Student: The target is a DUF3168 domain-containing protein from Methylobacterium: MTALSPIIPFRDALRAHLRASEAFKALAGNRIFDEVPTQKPGGQTIVTPYAYIGPMRHTRLEIGCGRAWTVQARLFAVSTANGRAEAWSVVDAMTEALDGLEAFDPALAAPFTMQKMIEVTQAGDVIDPLQAKSVFLDLTTIIARPGPGSED

The starting minibinder is: SYEEEMQEVAEERVSNLEEMLNNAKTKKDLKKVKKVAEILYKIFEEQGLLTEELQKRFDDIFKAL

This is the structural model for those sequences.
């Protein structure tokens, strides 16, 4: 079954790409999740640092020969270390892995293709005194799917 | 079991750092390894995660840089 929206293919490729990144692995291992990880039964805290993929959205682009979308995502790094340096170092590693990236390895699931390199557009502290320290990373790209007639 | 998981994660992070060093081919690669190593060392020191074994592994990493 081929997805109609680029969101799930993009999420899956982001996660796989970060898990393969040496700097990210050294800082966070494989701990990138699709949502804020919940405590285990019994209240046990999830080990930090970790990353998660937060809100994602796409906006249809008007092009003459198929379907394309601007795709936006906000990623988060979470840490319980003193200060915010650990969370920022994870964000730096994610930025190094993603900013300017022209193609994922492993690639986006067919038939989707990236039409523009990934651009990291901003990053910043999430200030919530009741929560673990977090830093966000915003990114954008353009993803296309070939027109319906050309795929059939 | 949380403390055990913290220590397992710490050992995994150092192993990944050692792999990063082993894969380094250029001076630019070594600078990246150094940056990550210094970040991790400071964090491990602050969190009380530096066992004798991990201290020696960091010493060896820094010696190679």
């Amino acid at each position: 079954m081929t997805a109609l929206s680029p969101i799930i293919p993009f999420r899956d490729a982001l996660r796989a790409h970060l898990r393969a990144s040496e700097a990210f692995k050294a800082l966070a291992g494989n701990r990138i999740f699709d949502e804020v990880p919940t405590q285990k039964p019994g209240g046990q805290t999830i080990v930090t640092p970790y990353a998660y993929i937060g809100p994602m959205r796409h906006t249809r682009l008007e092009i003459g020969c198929g379907r394309a979308w601007t795709v936006q995502a906000r990623l988060f790094a979470v840490s319980t270390a003193n200060g915010r340096a650990e969370a920022w170092s994870v964000v730096d590693a994610m930025t190094e892995a993603l900013d300017g990236l022209e193609a994922f390895d492993p690639a986006l699931a067919a038939p989707f293709t990236m039409q523009k390199m990934i651009e990291v557009t901003q990053a910043g502290d999430v200030i919530d005194p009741l929560q673990a320290k977090s830093v966000f990373l915003d990114l954008t790209t353009i993803i296309a799917r070939p027109g319906p007639g050309s795929e059939d | 079991s949380y403390e055990e998981e913290m220590q397992e994660v710490a050992e995994e992070r150092v192993s990944n750092l050692e792999e990063m060093l082993n894969n380094a081919k250029t001076k630019k690669d070594l600078k990246k390894v150094k940056k990550v190593a210094e970040i991790l060392y400071k964090i491990f020191e602050e969190q009380g995660l530096l066992t004798e074994e991990l201290q020696k592994r960091f010493d060896d990493i820094f010696k190679a840089l």

Where do they meet?

Tutor: The binder's first two helices cover target helix residues including E22, A23, K25, A26, L27, E86 and E96, and loop residues including K40, T45 and V47. All structures and binding effects here are computed, not measured.

Student: With that binder as the reference, what about E to P at position 12, N to D at 23 and L to F at 40?

Tutor: The mutant is predicted to be very damaging, with no reliable pose. In the reference, N23 hydrogen-bonds to target E22 and L40 rests on target L27. Proline may disrupt the first helix and aspartate may repel E22, but the effects are inseparable.

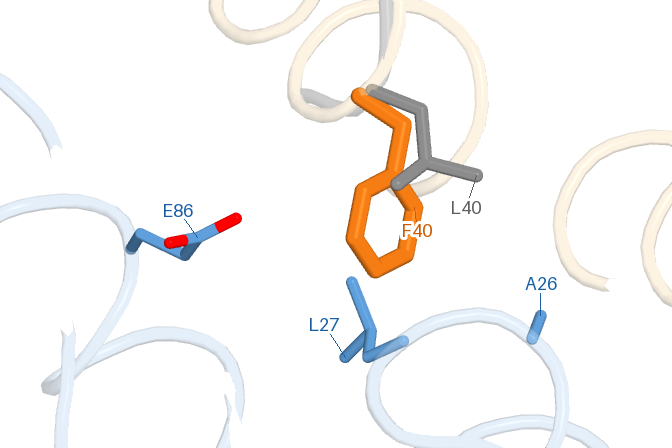
L to F at 40, overlaid on the reference pose near target A26, L27 and E86, with the old side chain gray, the new orange and the target blue. Each close-up shows one of several predicted models, with close polar atoms joined by dashes; the text follows the consensus of the predictions, so the two can differ.

Student: Y to P at position 2, with N to Q at 16?

Tutor: This scores far below the reference, and its placement is uncertain. Y2 normally lies against target T45 and V47, while N16 hydrogen-bonds to the target's K25 backbone. Losing the ring or lengthening the amide could be responsible.

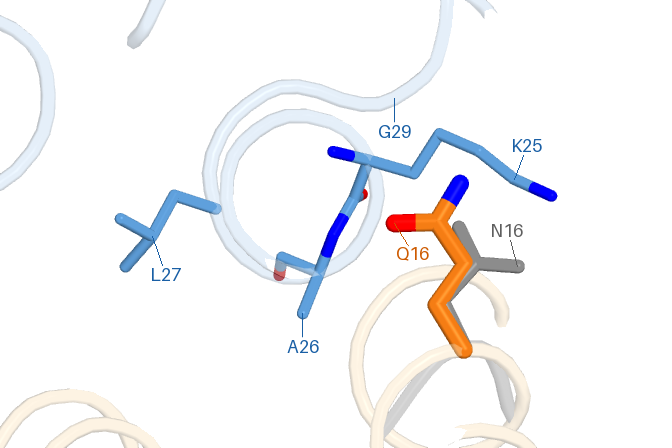
N to Q at 16, overlaid on the reference pose near target K25, A26 and L27.

Student: E to L at position 5, L to P at 17 and K to R at 32?

Tutor: Together they are predicted to be strongly deleterious, leaving no trustworthy pose. Leucine cannot keep E5's salt bridge to target K40, and a mid-helix proline may distort the binder. Arginine retains the charge that pairs with target E96.

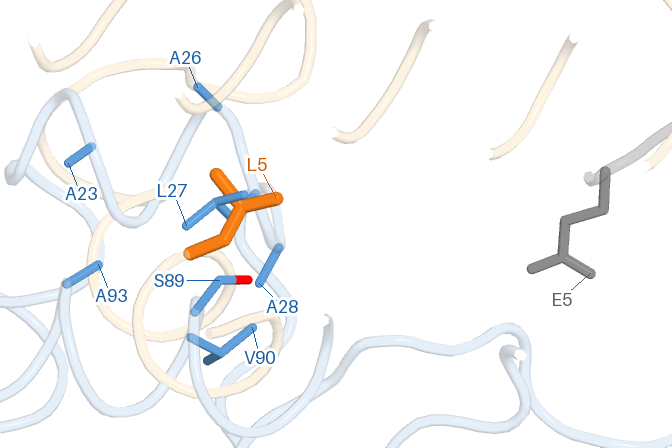
E to L at 5, overlaid on the reference pose, with target A23, A26 and L27 among the residues drawn.

Student: N to W at position 16, plus E to I at 46?

Tutor: The pair is predicted to be very harmful, and docking is uncertain. E46 only grazes target N82, so I suspect the bulky tryptophan, replacing a small amide that fits against target K25 and A26.

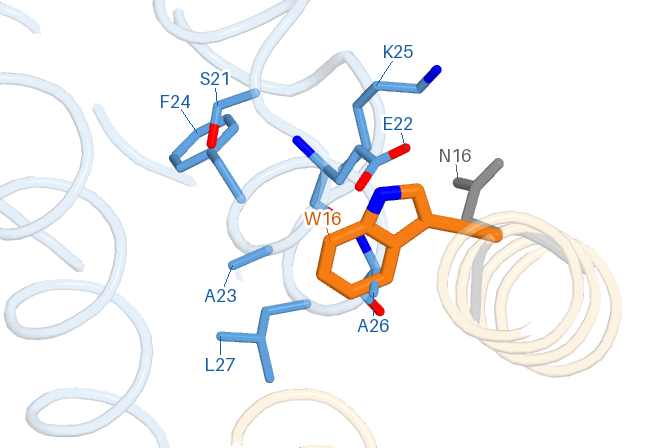
N to W at 16, overlaid on the reference pose near target K25, A26 and L27.

Student: M to F at position 20?

Tutor: That is predicted to be beneficial, and becomes the reference. Both side chains pack against target E22 and A23; the flat, rigid ring may cover that helix surface better than flexible methionine.

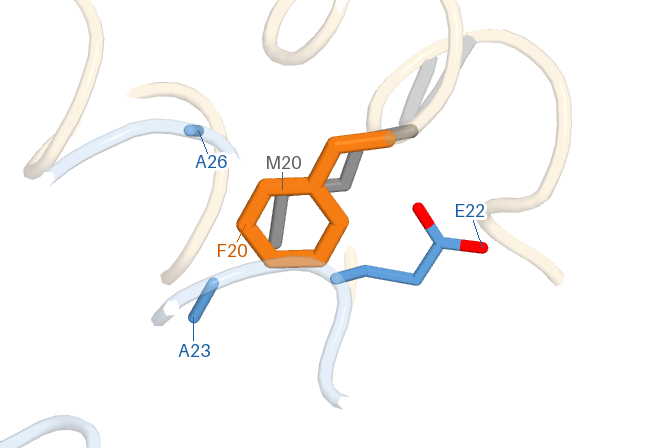
M to F at 20, beside target E22, A23 and A26.

Student: R to V at position 13 and F to D at 20?

Tutor: This mutant scores far below the reference, without a dependable pose. R13 hydrogen-bonds to the target's L27 backbone, touches its P49 and forms a salt bridge with its E86. Valine's side chain can make neither polar link, and aspartate trades F20's ring for a charge that may repel target E22.

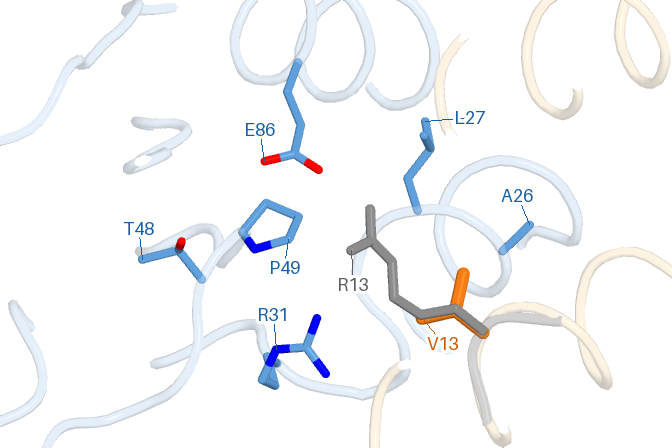
R to V at 13, overlaid on the reference pose near target L27, P49 and E86.

Student: E to M at position 5?

Tutor: It is predicted to be harmful. Methionine touches target T45 and V47, but the salt bridge to target K40 disappears, and binder Y2 loses contact with V47. Nonpolar packing apparently cannot replace the charge pair.

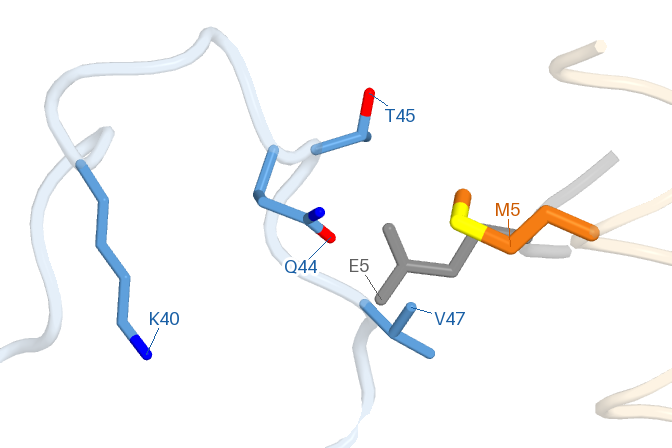
E to M at 5, beside target K40, T45 and V47.

Student: K to R at position 35?

Tutor: The swap is predicted to be neutral, so the reference stays. The salt bridge moves from target D92 to target E96, plausibly an even exchange.

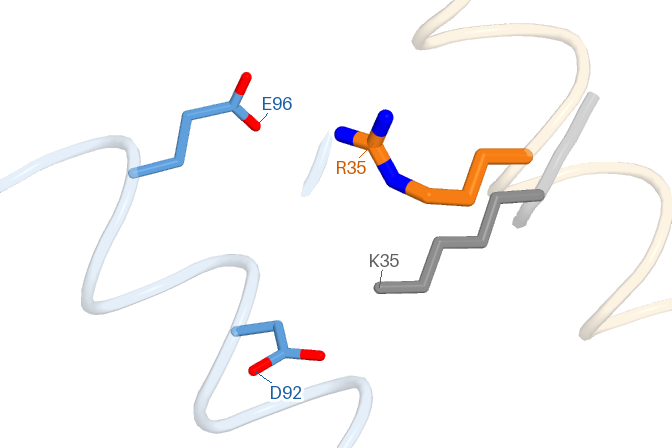
K to R at 35, beside target D92 and E96.

Student: R to K at position 13, E to I at 19 and F to L at 20?

Tutor: These are predicted to be severely damaging, with no convincing pose. Lysine keeps R13's charge but offers fewer hydrogen bonds, isoleucine cannot pair with target K25 as E19 does, and leucine lacks F20's ring. Any of these could matter.

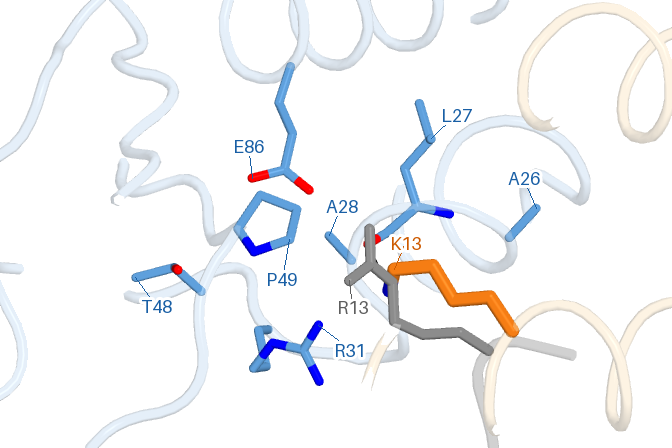
R to K at 13, beside target L27, P49 and E86.

Student: F to R at position 20 and K to H at 35?

Tutor: The result scores far below the reference and cannot be placed reliably. Arginine might seem to suit target E22, but it replaces the ring covering target A23. Histidine, mostly uncharged, probably also forfeits the bridge to target D92.

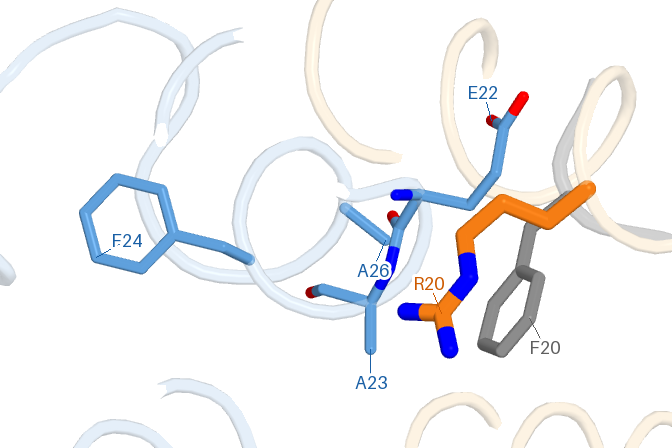
F to R at 20, overlaid on the reference pose near target E22, A23 and A26.

Student: K to R at position 32, with I to V at 39?

Tutor: This pair is predicted to be advantageous, and both carry forward. R32 keeps the salt bridge to target E96 and adds packing against it, while V39 settles against target S89, which isoleucine only brushes. Either could explain the gain. The earlier mutant containing R32 may therefore suffer from its other swaps.

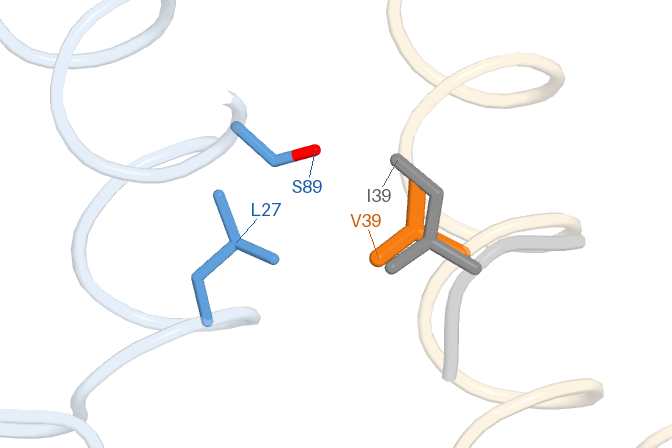
I to V at 39, beside target L27 and S89.

Student: M to G at position 6 and R to N at 32?

Tutor: The combination is predicted to be deleterious. N32 hardly reaches target E96, although binder K28 takes up a salt bridge there. Glycine loses a faint contact with target V47 and may loosen the helix, which would fit binder Y2 leaving target T45 and V47.

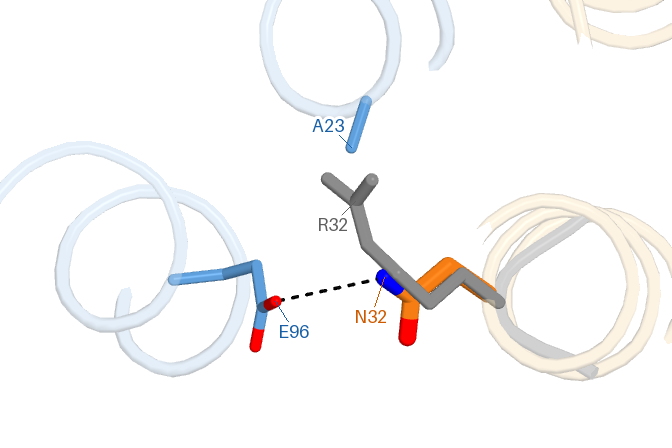
R to N at 32, beside target A23 and E96.

Student: M to R at position 6, K to E at 27 and I to L at 43?

Tutor: This scores above the reference and replaces it. Local contacts don't explain why: position 6 still skims target V47, 27 has no steady partner, and 43 still packs on target E86. Elsewhere, binder V9, L17 and Q47 gain contacts with target R31, A26 and A81 respectively, and binder R13 no longer crowds the like-charged R31. A small repositioning may outweigh the binder's lost K35 bridge and V39 packing.

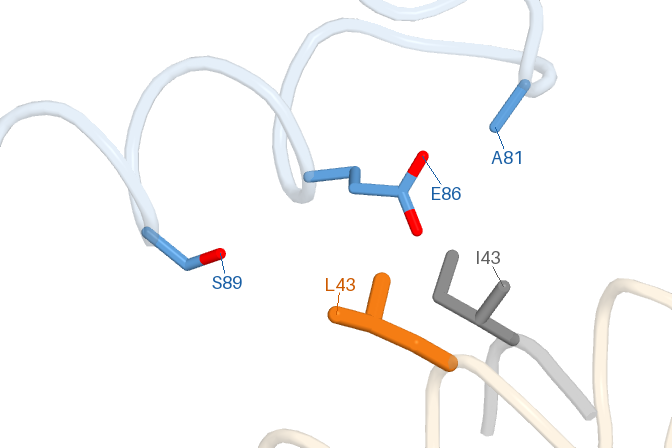
I to L at 43, beside target A81, E86 and S89.

Student: N to D at position 16?

Tutor: It is predicted to be damaging. The binder adopts a different pose, with D16 against target A85 instead of K25 and A26. Aspartate matches asparagine's size but cannot donate a side-chain hydrogen bond, which suggests the link to the target's K25 backbone helps set the pose.

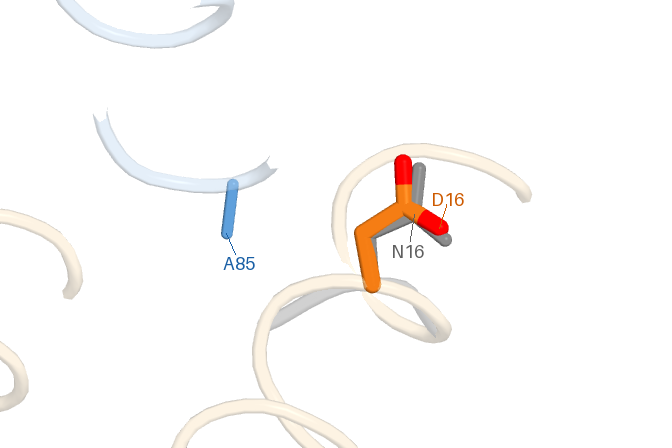
N to D at 16, with the old binder overlaid on the new pose near target A85.

Student: E to F at position 12, E to W at 19 and L to F at 43?

Tutor: The trio is predicted to be highly deleterious, and no pose is credible. It removes E12, which hydrogen-bonds to the target's N30 backbone, and E19, which pairs with target K25. The ring at 43 might also crowd target E86.

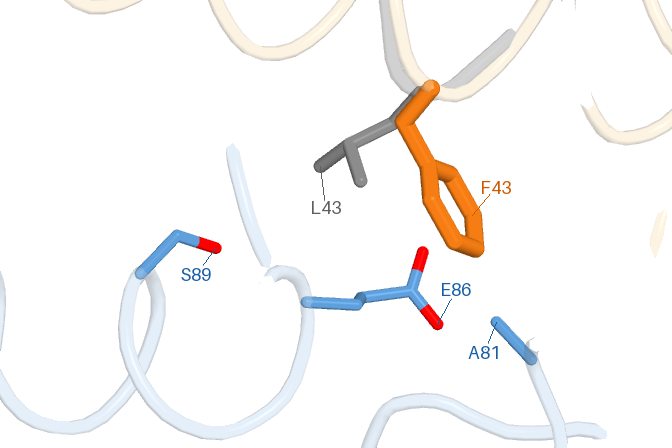
L to F at 43, overlaid on the reference pose near target A81, E86 and S89.

Student: E to F at position 19 alone?

Tutor: That mutant scores far below the reference, with no reliable placement. Although E19 sits near the like-charged target E22, its bridge to target K25 seems to matter more. Its loss could also contribute to the poor results with isoleucine and tryptophan here.

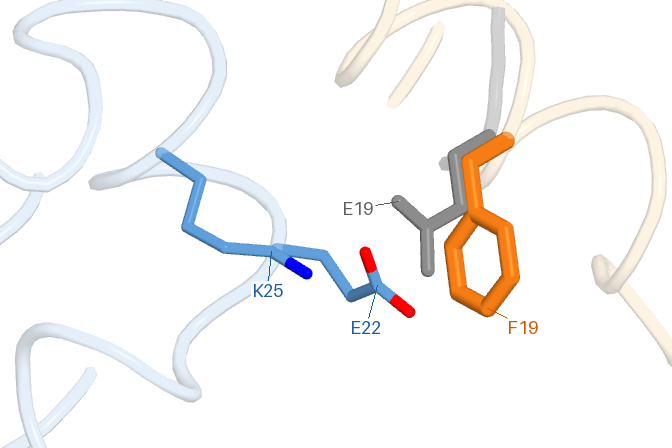
E to F at 19, overlaid on the reference pose near target E22 and K25.

Student: Which design comes out best?

Tutor: The one carrying R6, F20, E27, R32, V39 and L43. It scores far above the start, with a confidently predicted interface: SYEEERQEVAEERVSNLEEFLNNAKTEKDLKRVKKVAEVLYKLFEEQGLLTEELQKRFDDIFKAL

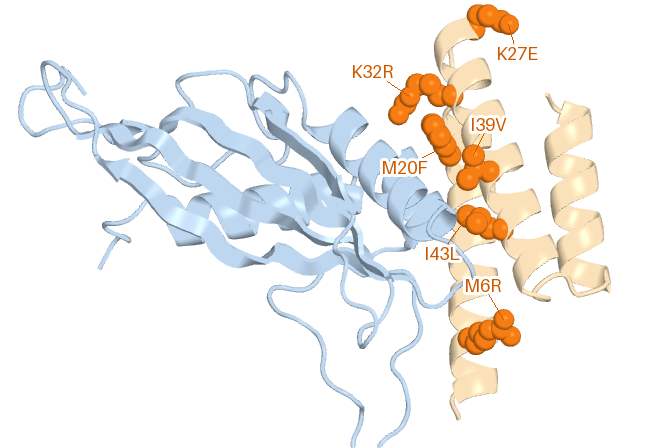
The final complex, with the target pale blue, the binder pale orange and side chains differing from the start as orange spheres.

Student: What does this target want from a binder?

Tutor: The predictions favor acids at binder positions 5 and 19 for target K40 and K25, a small hydrogen-bond donor at 16, and an aromatic ring at 20 over target E22 and A23. With less direct evidence, they favor R13 and R32 facing target E86 and E96, Y2 against the target's V47 loop, and aliphatic side chains at 36, 39, 40 and 43 along the second helix.

They argue against nonpolar replacements at 5 or 19 and aspartate at 16. Helical prolines, glycine at 6, and charges at 20 also look risky, though those appear only alongside other swaps.